# Shaping a minibinder against an EGF-like domain-containing protein

A tryptophan sits in a loop of the binding site, among acidic side chains and strands bearing leucines, a histidine and a tyrosine. The site belongs to our target, an EGF-like domain-containing protein from Chitinophagaceae. All structures and binding effects described here came from computation, and none was measured.

Target sequence: MKFWKHSLLAGSIFLGIASTVTYTSCIHDSCKTLMCRNGGTCDGELCLCPDGWQGTQCEIASGDKFIGTYDGQTKVNSDPVRIDSAKVYYISGEDTPTTIETIIYSRKPEKLSGKAVLDHMYINNAPGKTITYKYLGEGKIEILIDEMVDGNRVITNISGTKR

The starting design, an 82-residue helical minibinder: NLKEILKKEIDEARSEMNELIINGKGNEKIDEYILEYLRIYNRAETALEVGTPKALEKIKDLLKKLKKIKKKTIKEIKKQSQ

Predicted structure:
């Protein structure tokens, strides 16, 4: 490497100057040019997303992957597995649709509602009942319902694949 | 590199989150801790996607917060099982 010194010197000067100026300007201008959508708040280089939203600008509705009609099965405690289905949809509401409602065929007329956070949904609107959704990828979901019915713990596991 | 190390720690935090959800049941206080964990995990995953040196440094602070919330959640789960 006969010319290593010359290449190193030139590279160091240009990289140092450009890096310093660009870095400082981008940090200060990031929140001016970073448009956090759907009620997100900019904190430096990050959008802090409200529940129901994700992505670098809060542009992804966390519930979208859950929306659809599902065919699958339900298992209650140690009972035999039974065929079931579920429909998952947004409720039109206040400003933007972030609340997901679910109807499980075997549990009609019950309606379960909640907001997605990442690939989970945590429903906290029924005393004595815990309801969790999990997105498993490839259009598959799992819904777990843990509840007390007449003094007995009943665990219901619904799994399905999007039509 | 730093990004790969932080990705591994975030993946580990994801596994811990899943265990907290499974083990934490229907208690309003435990549910609040789990939701806080999910929100901070979402920020850490987003910061990894942004990937700038400053965003990667923020992940270290977010991982600290996740460990603190995990400790609070486990303590509350144990308290209720007594």
């Amino acid at each position: 490497m006969k010319f290593w010194k010359h290449s190193l010197l030139a590279g160091s000067i240009f990289l140092g100057i450009a890096s310093t100026v660009t870095y400082t300007s981008c940090i200060h201008d990031s929140c001016k040019t970073l448009m956090c959508r759907n009620g997100g708040t900019c904190d430096g280089e990050l959008c802090l997303c409200p529940d129901g939203w994700q992505g670098t600008q809060c542009e992804i509705a966390s519930g979208d992957k859950f929306i659809g009609t599902y065919d699958g099965q339900t298992k209650v405690n140690s009972d035999p597995v039974r065929i079931d289905s579920a429909k998952v949809y947004y409720i039109s509401g206040e400003d933007t649709p972030t609340t997901i409602e679910t109807i499980i065929y075997s549990r009609k007329p019950e309606k379960l509602s909640g907001k997605a956070v990442l690939d989970h949904m945590y429903i906290n609107n029924a005393p004595g009942k815990t309801i969790t959704y999990k997105y498993l990828g490839e259009g598959k979901i799992e819904i777990l319902i843990d509840e007390m019915v007449d003094g007995n713990r009943v665990i219901t596991n619904i799994s399905g694949t999007k039509r | 590199n730093l990004k790969e190390i932080l990705k591994k720690e975030i993946d580990e935090a994801r596994s811990e989150m899943n265990e907290l959800i499974i083990n934490g049941k229907g208690n309003e206080k435990i549910d609040e801790y789990i939701l806080e964990y999910l929100r901070i995990y979402n920020r850490a995953e987003t910061a990894l996607e942004v990937g700038t040196p400053k965003a990667l440094e923020k992940i270290k602070d977010l991982l600290k917060k996740l460990k603190k919330i995990k400790k609070k959640t486990i303590k509350e789960i144990k308290k209720q099982s007594q």

Each step made substitutions in the binder and compared the result with the current lead, initially the starting design.

## Step 1. Arg43 to Lys, Glu49 to Gln, Lys58 to Arg

On helix 2, Arg43 rested against target Leu48 and Glu49 against target Thr56. Lys58, on helix 3, formed a salt bridge with target Asp43 and hydrogen-bonded to its backbone. Predicted affinity was essentially unchanged, and the lead stayed. Lys43 still met Leu48, Gln49 only grazed Thr56, and Arg58 kept the Asp43 interactions while reaching target Leu46. Retaining both positive charges may have made the set tolerable.

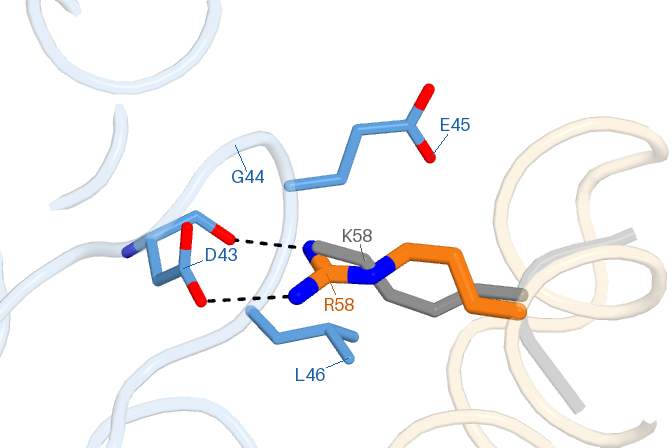
Binder Lys58 to Arg beside target Asp43 and Leu46, with the old side chain gray, the new one orange and target residues blue. Each close-up shows one of several predicted models, with close polar atoms joined by dashes; the text counts only contacts that most of the models share.

## Step 2. Met17 to Phe, Leu38 to Arg, Thr52 to Ser

Met17 on helix 1 brushed target His120, Leu38 on helix 2 packed against target Val117, and loop residue Thr52 hydrogen-bonded to target Glu45. The set was predicted to impair binding and was dropped. The binder could not be placed reliably. A charge facing valine may have been unfavorable, but no substitution was isolated.

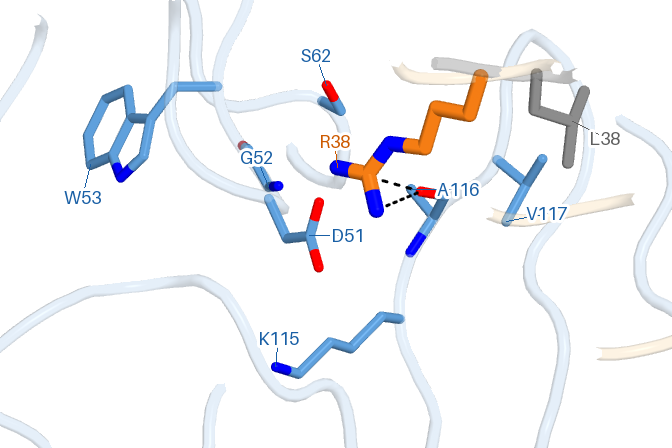
Leu38 to Arg near target Asp51, Trp53 and Val117.

## Step 3. Asn18 to Ala

Asn18, on helix 1, hydrogen-bonded to target His120. Predicted affinity decreased, so asparagine stayed. The binder shifted, leaving Ala18 in faint contact with target Met121. A methyl group cannot make that hydrogen bond, which had probably steadied this arrangement.

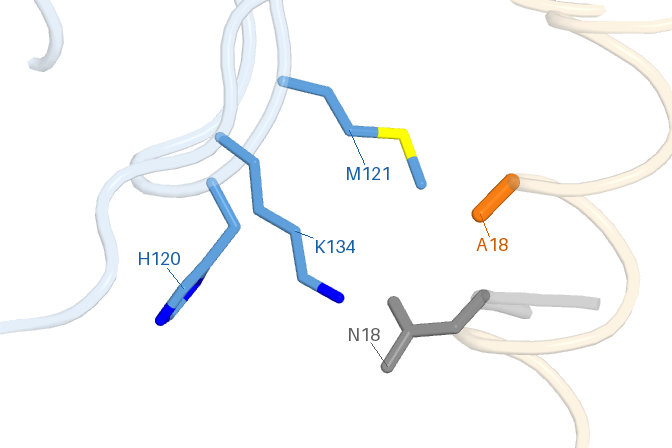
Asn18 to Ala beside target His120 and Met121.

## Step 4. Ile22 to Lys

Ile22, in the loop after helix 1, had no lasting target contact. Predicted affinity hardly moved, and the lead was retained. Lys22 skimmed target Thr130 and Leu144, apparently too lightly to matter in this design.

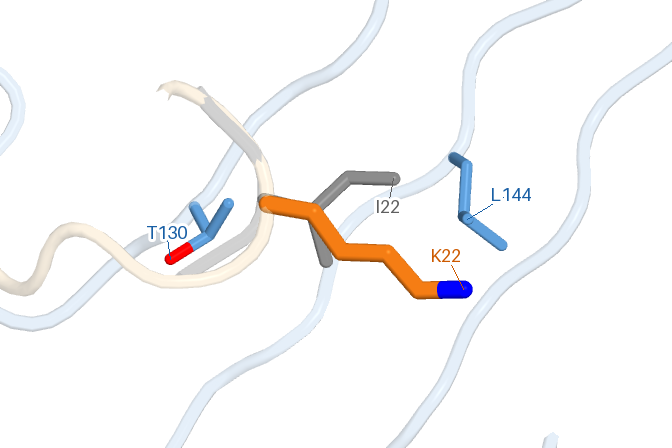
Ile22 to Lys near target Thr130 and Leu144, with the old binder overlaid on the new pose.

## Step 5. Thr46 to Tyr

Thr46, on helix 2, lay against target Thr56. Predicted affinity fell sharply, and tyrosine was rejected. No dependable binding arrangement emerged, possibly because the ring could not fit a space suited to threonine.

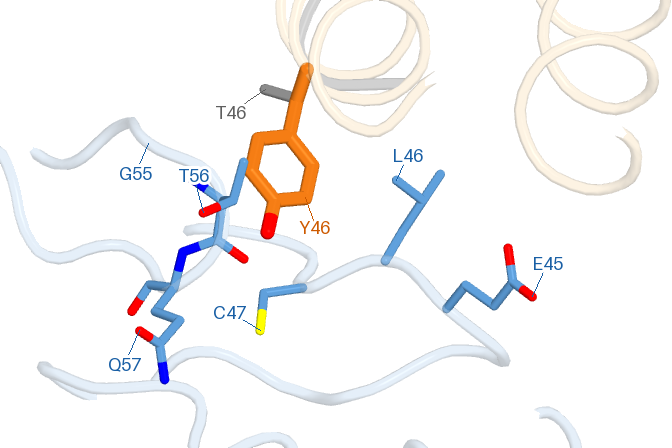
Thr46 to Tyr near target Leu46, Gly55 and Thr56, with the variant overlaid on the earlier pose.

## Step 6. Ala47 to Ile

Ala47, also on helix 2, packed against target Leu46. Isoleucine was expected to hurt binding greatly and was discarded. The binder's position became uncertain. Although a hydrophobic group suits leucine chemically, there was probably little room beyond alanine's methyl.

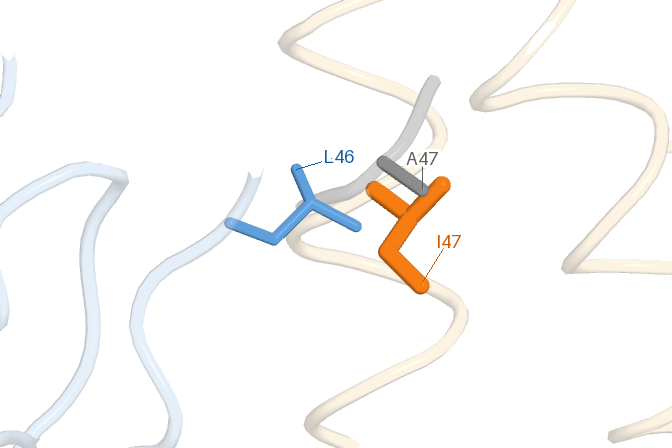
Ala47 to Ile beside target Leu46.

## Step 7. Lys58 to Ala

Lys58 engaged both the carboxylate and the backbone of target Asp43. With alanine, predicted affinity was lower, so lysine remained. Ala58 made no persistent contact, and the binder moved. Together with the arginine in step 1, this suggested a need for a long, positive side chain.

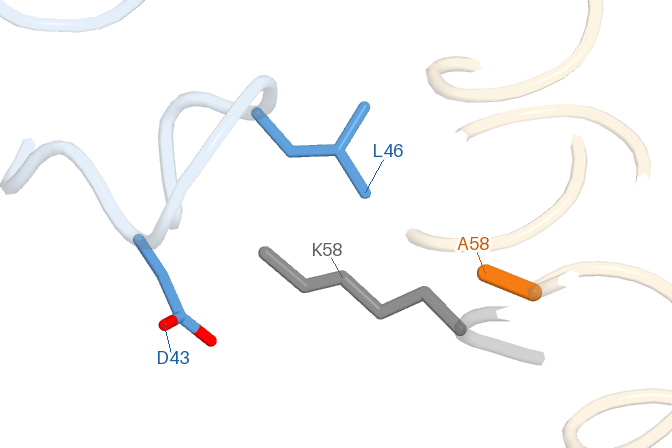
Lys58 to Ala near target Asp43 and Leu46.

## Step 8. Asn42 to Ser

Asn42, midway along helix 2, rested on target Leu118. Serine made little difference to predicted affinity and was not adopted. It only brushed Leu118, so close packing there seemed dispensable.

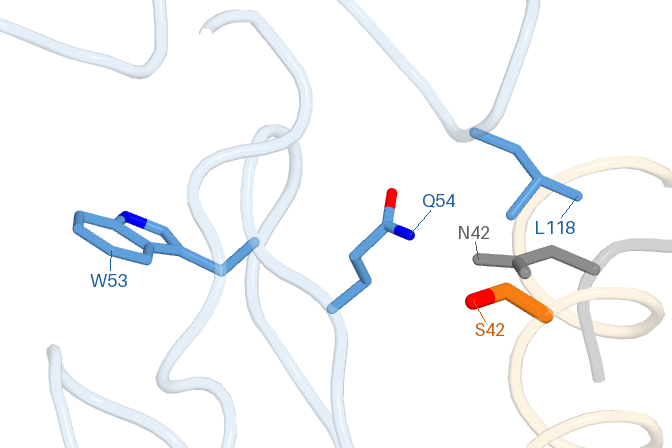
Asn42 to Ser near target Trp53, Gln54 and Leu118.

## Step 9. Asn42 to Phe

The same asparagine, lying against target Leu118, was replaced with an aromatic residue. This was predicted to impair binding, and the lead stood. No trustworthy placement was found. Since serine had been tolerated, bulk or lost polarity was the likely problem.

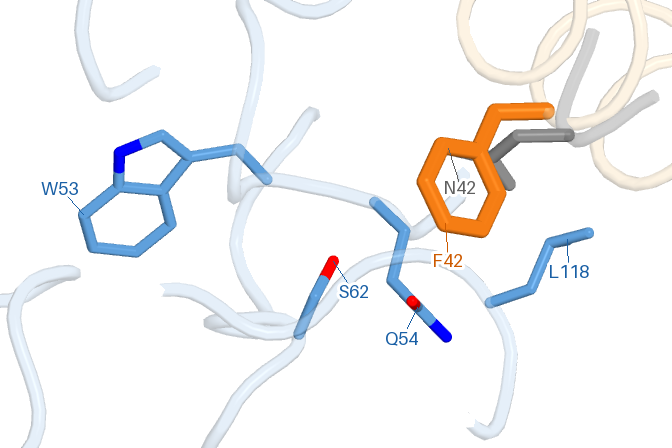
Asn42 to Phe near target Trp53, Gln54 and Leu118.

## Step 10. Arg39 to Asn

Arg39, on helix 2, formed a salt bridge with target Asp51. Predicted affinity decreased, so arginine was kept. The variant could not be docked with confidence, plausibly because short, neutral asparagine could not replace the charge pair.

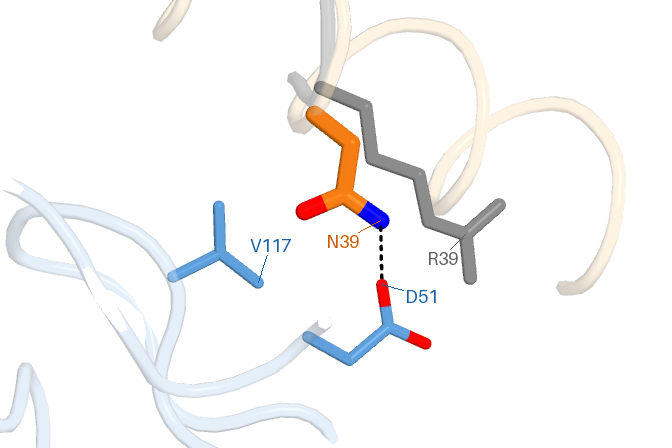
Arg39 to Asn near target Asp51 and Val117.

## Step 11. Ile34 to Met, Leu38 to Phe, Asn42 to Asp

These helix 2 residues lay against target Tyr122, Val117 and Leu118, respectively. The combination was expected to hurt binding and was set aside. With no reliable model of the complex, contacts could not explain the loss or assign it to one substitution.

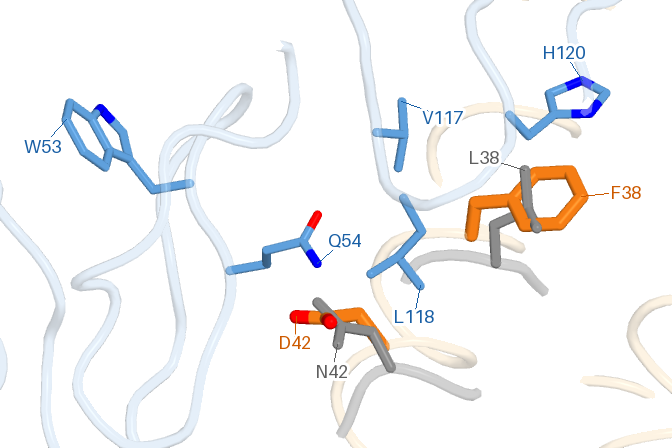
Leu38 to Phe and Asn42 to Asp near target Trp53, Val117, Leu118 and His120.

## Step 12. Asp31 to Gln, Leu38 to Phe, Leu62 to Tyr

Asp31, early in helix 2, hydrogen-bonded to and leaned on target Tyr122. Leu38 met target Val117, while Leu62 on helix 3 had no regular contact. Predicted affinity increased greatly, and this design became the current lead.

The binder settled into a new position. Gln31 packed against target Thr130 and hydrogen-bonded to the backbone of target Ile131. Phe38 lay on target Leu118 and His120, and Tyr62 grazed target Leu46 and Leu48. Binder Lys25 also lost an unfavorable close approach to target Arg153. Broader packing and less repulsion may have contributed, but the credit belonged to the set: Phe38 had also appeared in step 11.

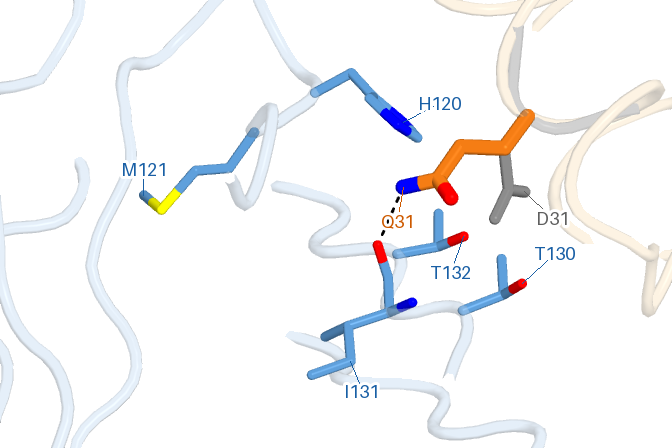
Asp31 to Gln near target Thr130, Ile131 and Thr132, with the old binder overlaid on the new pose.

## Step 13. Val50 to Lys

In the current lead, Val50 at the end of helix 2 packed against target Leu46. Predicted affinity was much lower with lysine, which was rejected. Lys50 touched target Glu45 and Leu46 and hydrogen-bonded to the Glu45 backbone. Other contacts formed too, but Gln31 lost its bond to target Ile131. That loss, or a charge in a nonpolar spot, may have outweighed the gains.

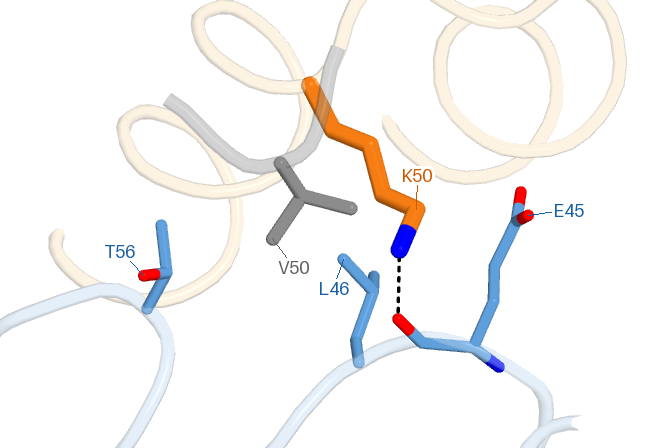
Val50 to Lys among target Glu45, Leu46 and Thr56.

## Step 14. Tyr41 to Gln

Tyr41, on helix 2, rested against target Leu118. Glutamine was predicted to improve binding and entered the current lead. It packed against the same leucine, so the contacts did not explain the gain.

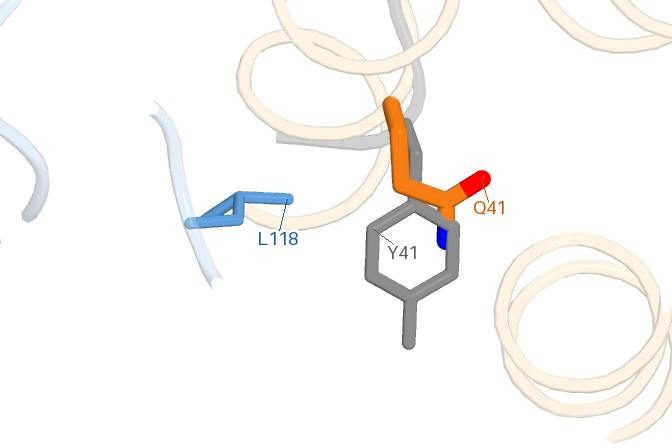
Tyr41 to Gln beside target Leu118.

## Step 15. Val50 to Ile

Val50 now touched both Leu46 and Thr56 of the target. Predicted affinity stayed about level, and valine remained. Ile50 packed against Leu46 alone; binder Thr46 and Tyr62 gained packing on that leucine, while Ala47 lost it. A similar branched hydrophobe seemed merely to redistribute the contacts.

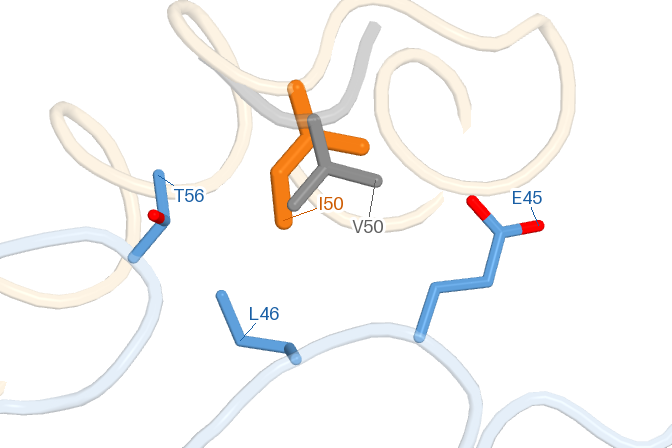
Val50 to Ile among target Glu45, Leu46 and Thr56.

## Step 16. Ile22 to Lys

Loop residue Ile22 still lacked a stable target contact when the substitution from step 4 was repeated. Predicted affinity was higher, and Lys22 joined the current lead. It only skimmed target Leu144, but the backbones of binder Gly26 and Asn27 gained hydrogen bonds to target Thr130. Meanwhile, binder Leu35 left target Val117, and Thr52 stopped packing against target Glu45. The benefit was probably indirect, through loop positioning, and dependent on the substitutions acquired since step 4.

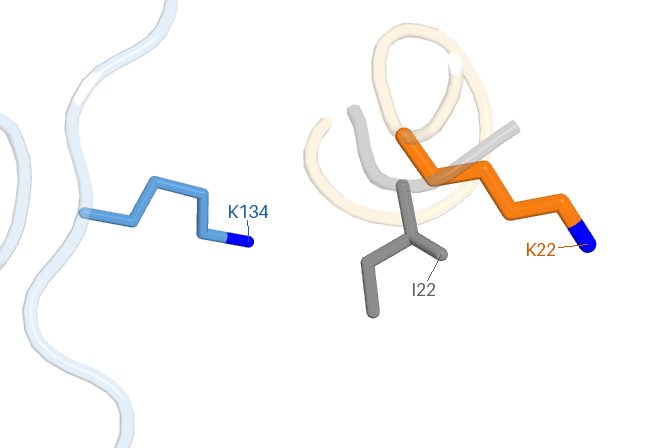
Ile22 to Lys, drawn with target Lys134.

## Step 17. Ile21 to Pro, Lys25 to Glu, Asn42 to Lys

Ile21 on helix 1 packed against target Thr132, and loop residue Lys25 lightly touched target Asp146 and Arg153. Asn42 met target Leu118 and hydrogen-bonded to the backbone of target Trp53. Predicted affinity decreased steeply, and the set was discarded.

Lys42 bonded to the backbones of target Cys49, Pro50 and Trp53, but Pro21 and Glu25 made no lasting contact. The binder shifted, losing its loop bonds to target Thr130 and the packing of Arg14 on target Leu118. Proline may have distorted the helix end, though no single cause was established.

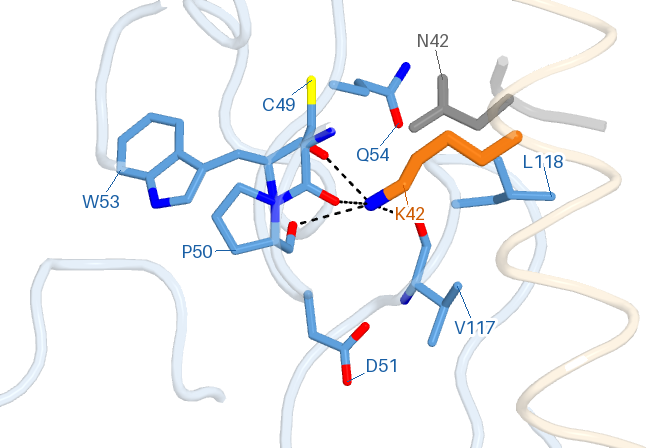
Asn42 to Lys near target Cys49, Pro50, Trp53 and Leu118.

## What the predictions favor

The best design came from step 16 and carried Lys22, Gln31, Phe38, Gln41 and Tyr62. Its interface was modelled confidently, and its predicted affinity was far higher than at the start.

Final sequence: NLKEILKKEIDEARSEMNELIKNGKGNEKIQEYILEYFRIQNRAETALEVGTPKALEKIKDYLKKLKKIKKKTIKEIKKQSQ

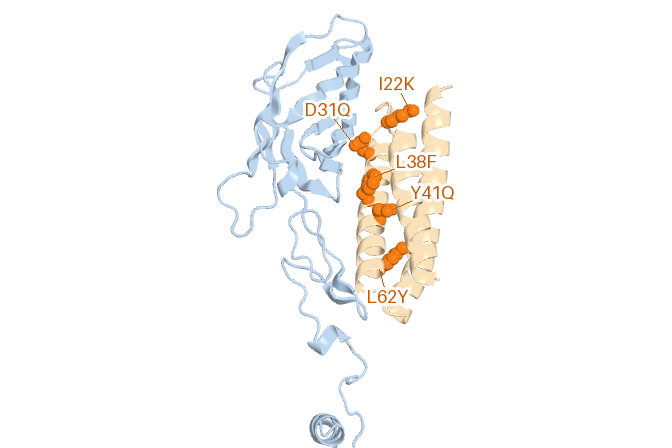
The final complex, with the target pale blue, the binder pale orange and side chains that differ from the start as orange spheres.

Helix 2 carried most of the interface. The predictions favored compact side chains at binder positions 46 and 47 and a branched hydrophobe at 50, facing target Leu46 and Thr56. They also favored long, positive residues at 39 and 58, opposite target Asp51 and Asp43. Binder Arg14 formed a further salt bridge with target Asp119.

Beside target Leu118, glutamine was preferred to tyrosine at 41, and a small, neutral polar residue suited 42. Phe38 covered target Val117 and His120, and Gln31 reached the backbone of target Ile131, although both were favored only as a set with Tyr62. Lysine at 22 appeared to help the binder's loop meet target Thr130 in the later design.

The predictions argued against bulk at 42, 46 or 47, lysine at 50, and removal of the positive charge at 39 or 58.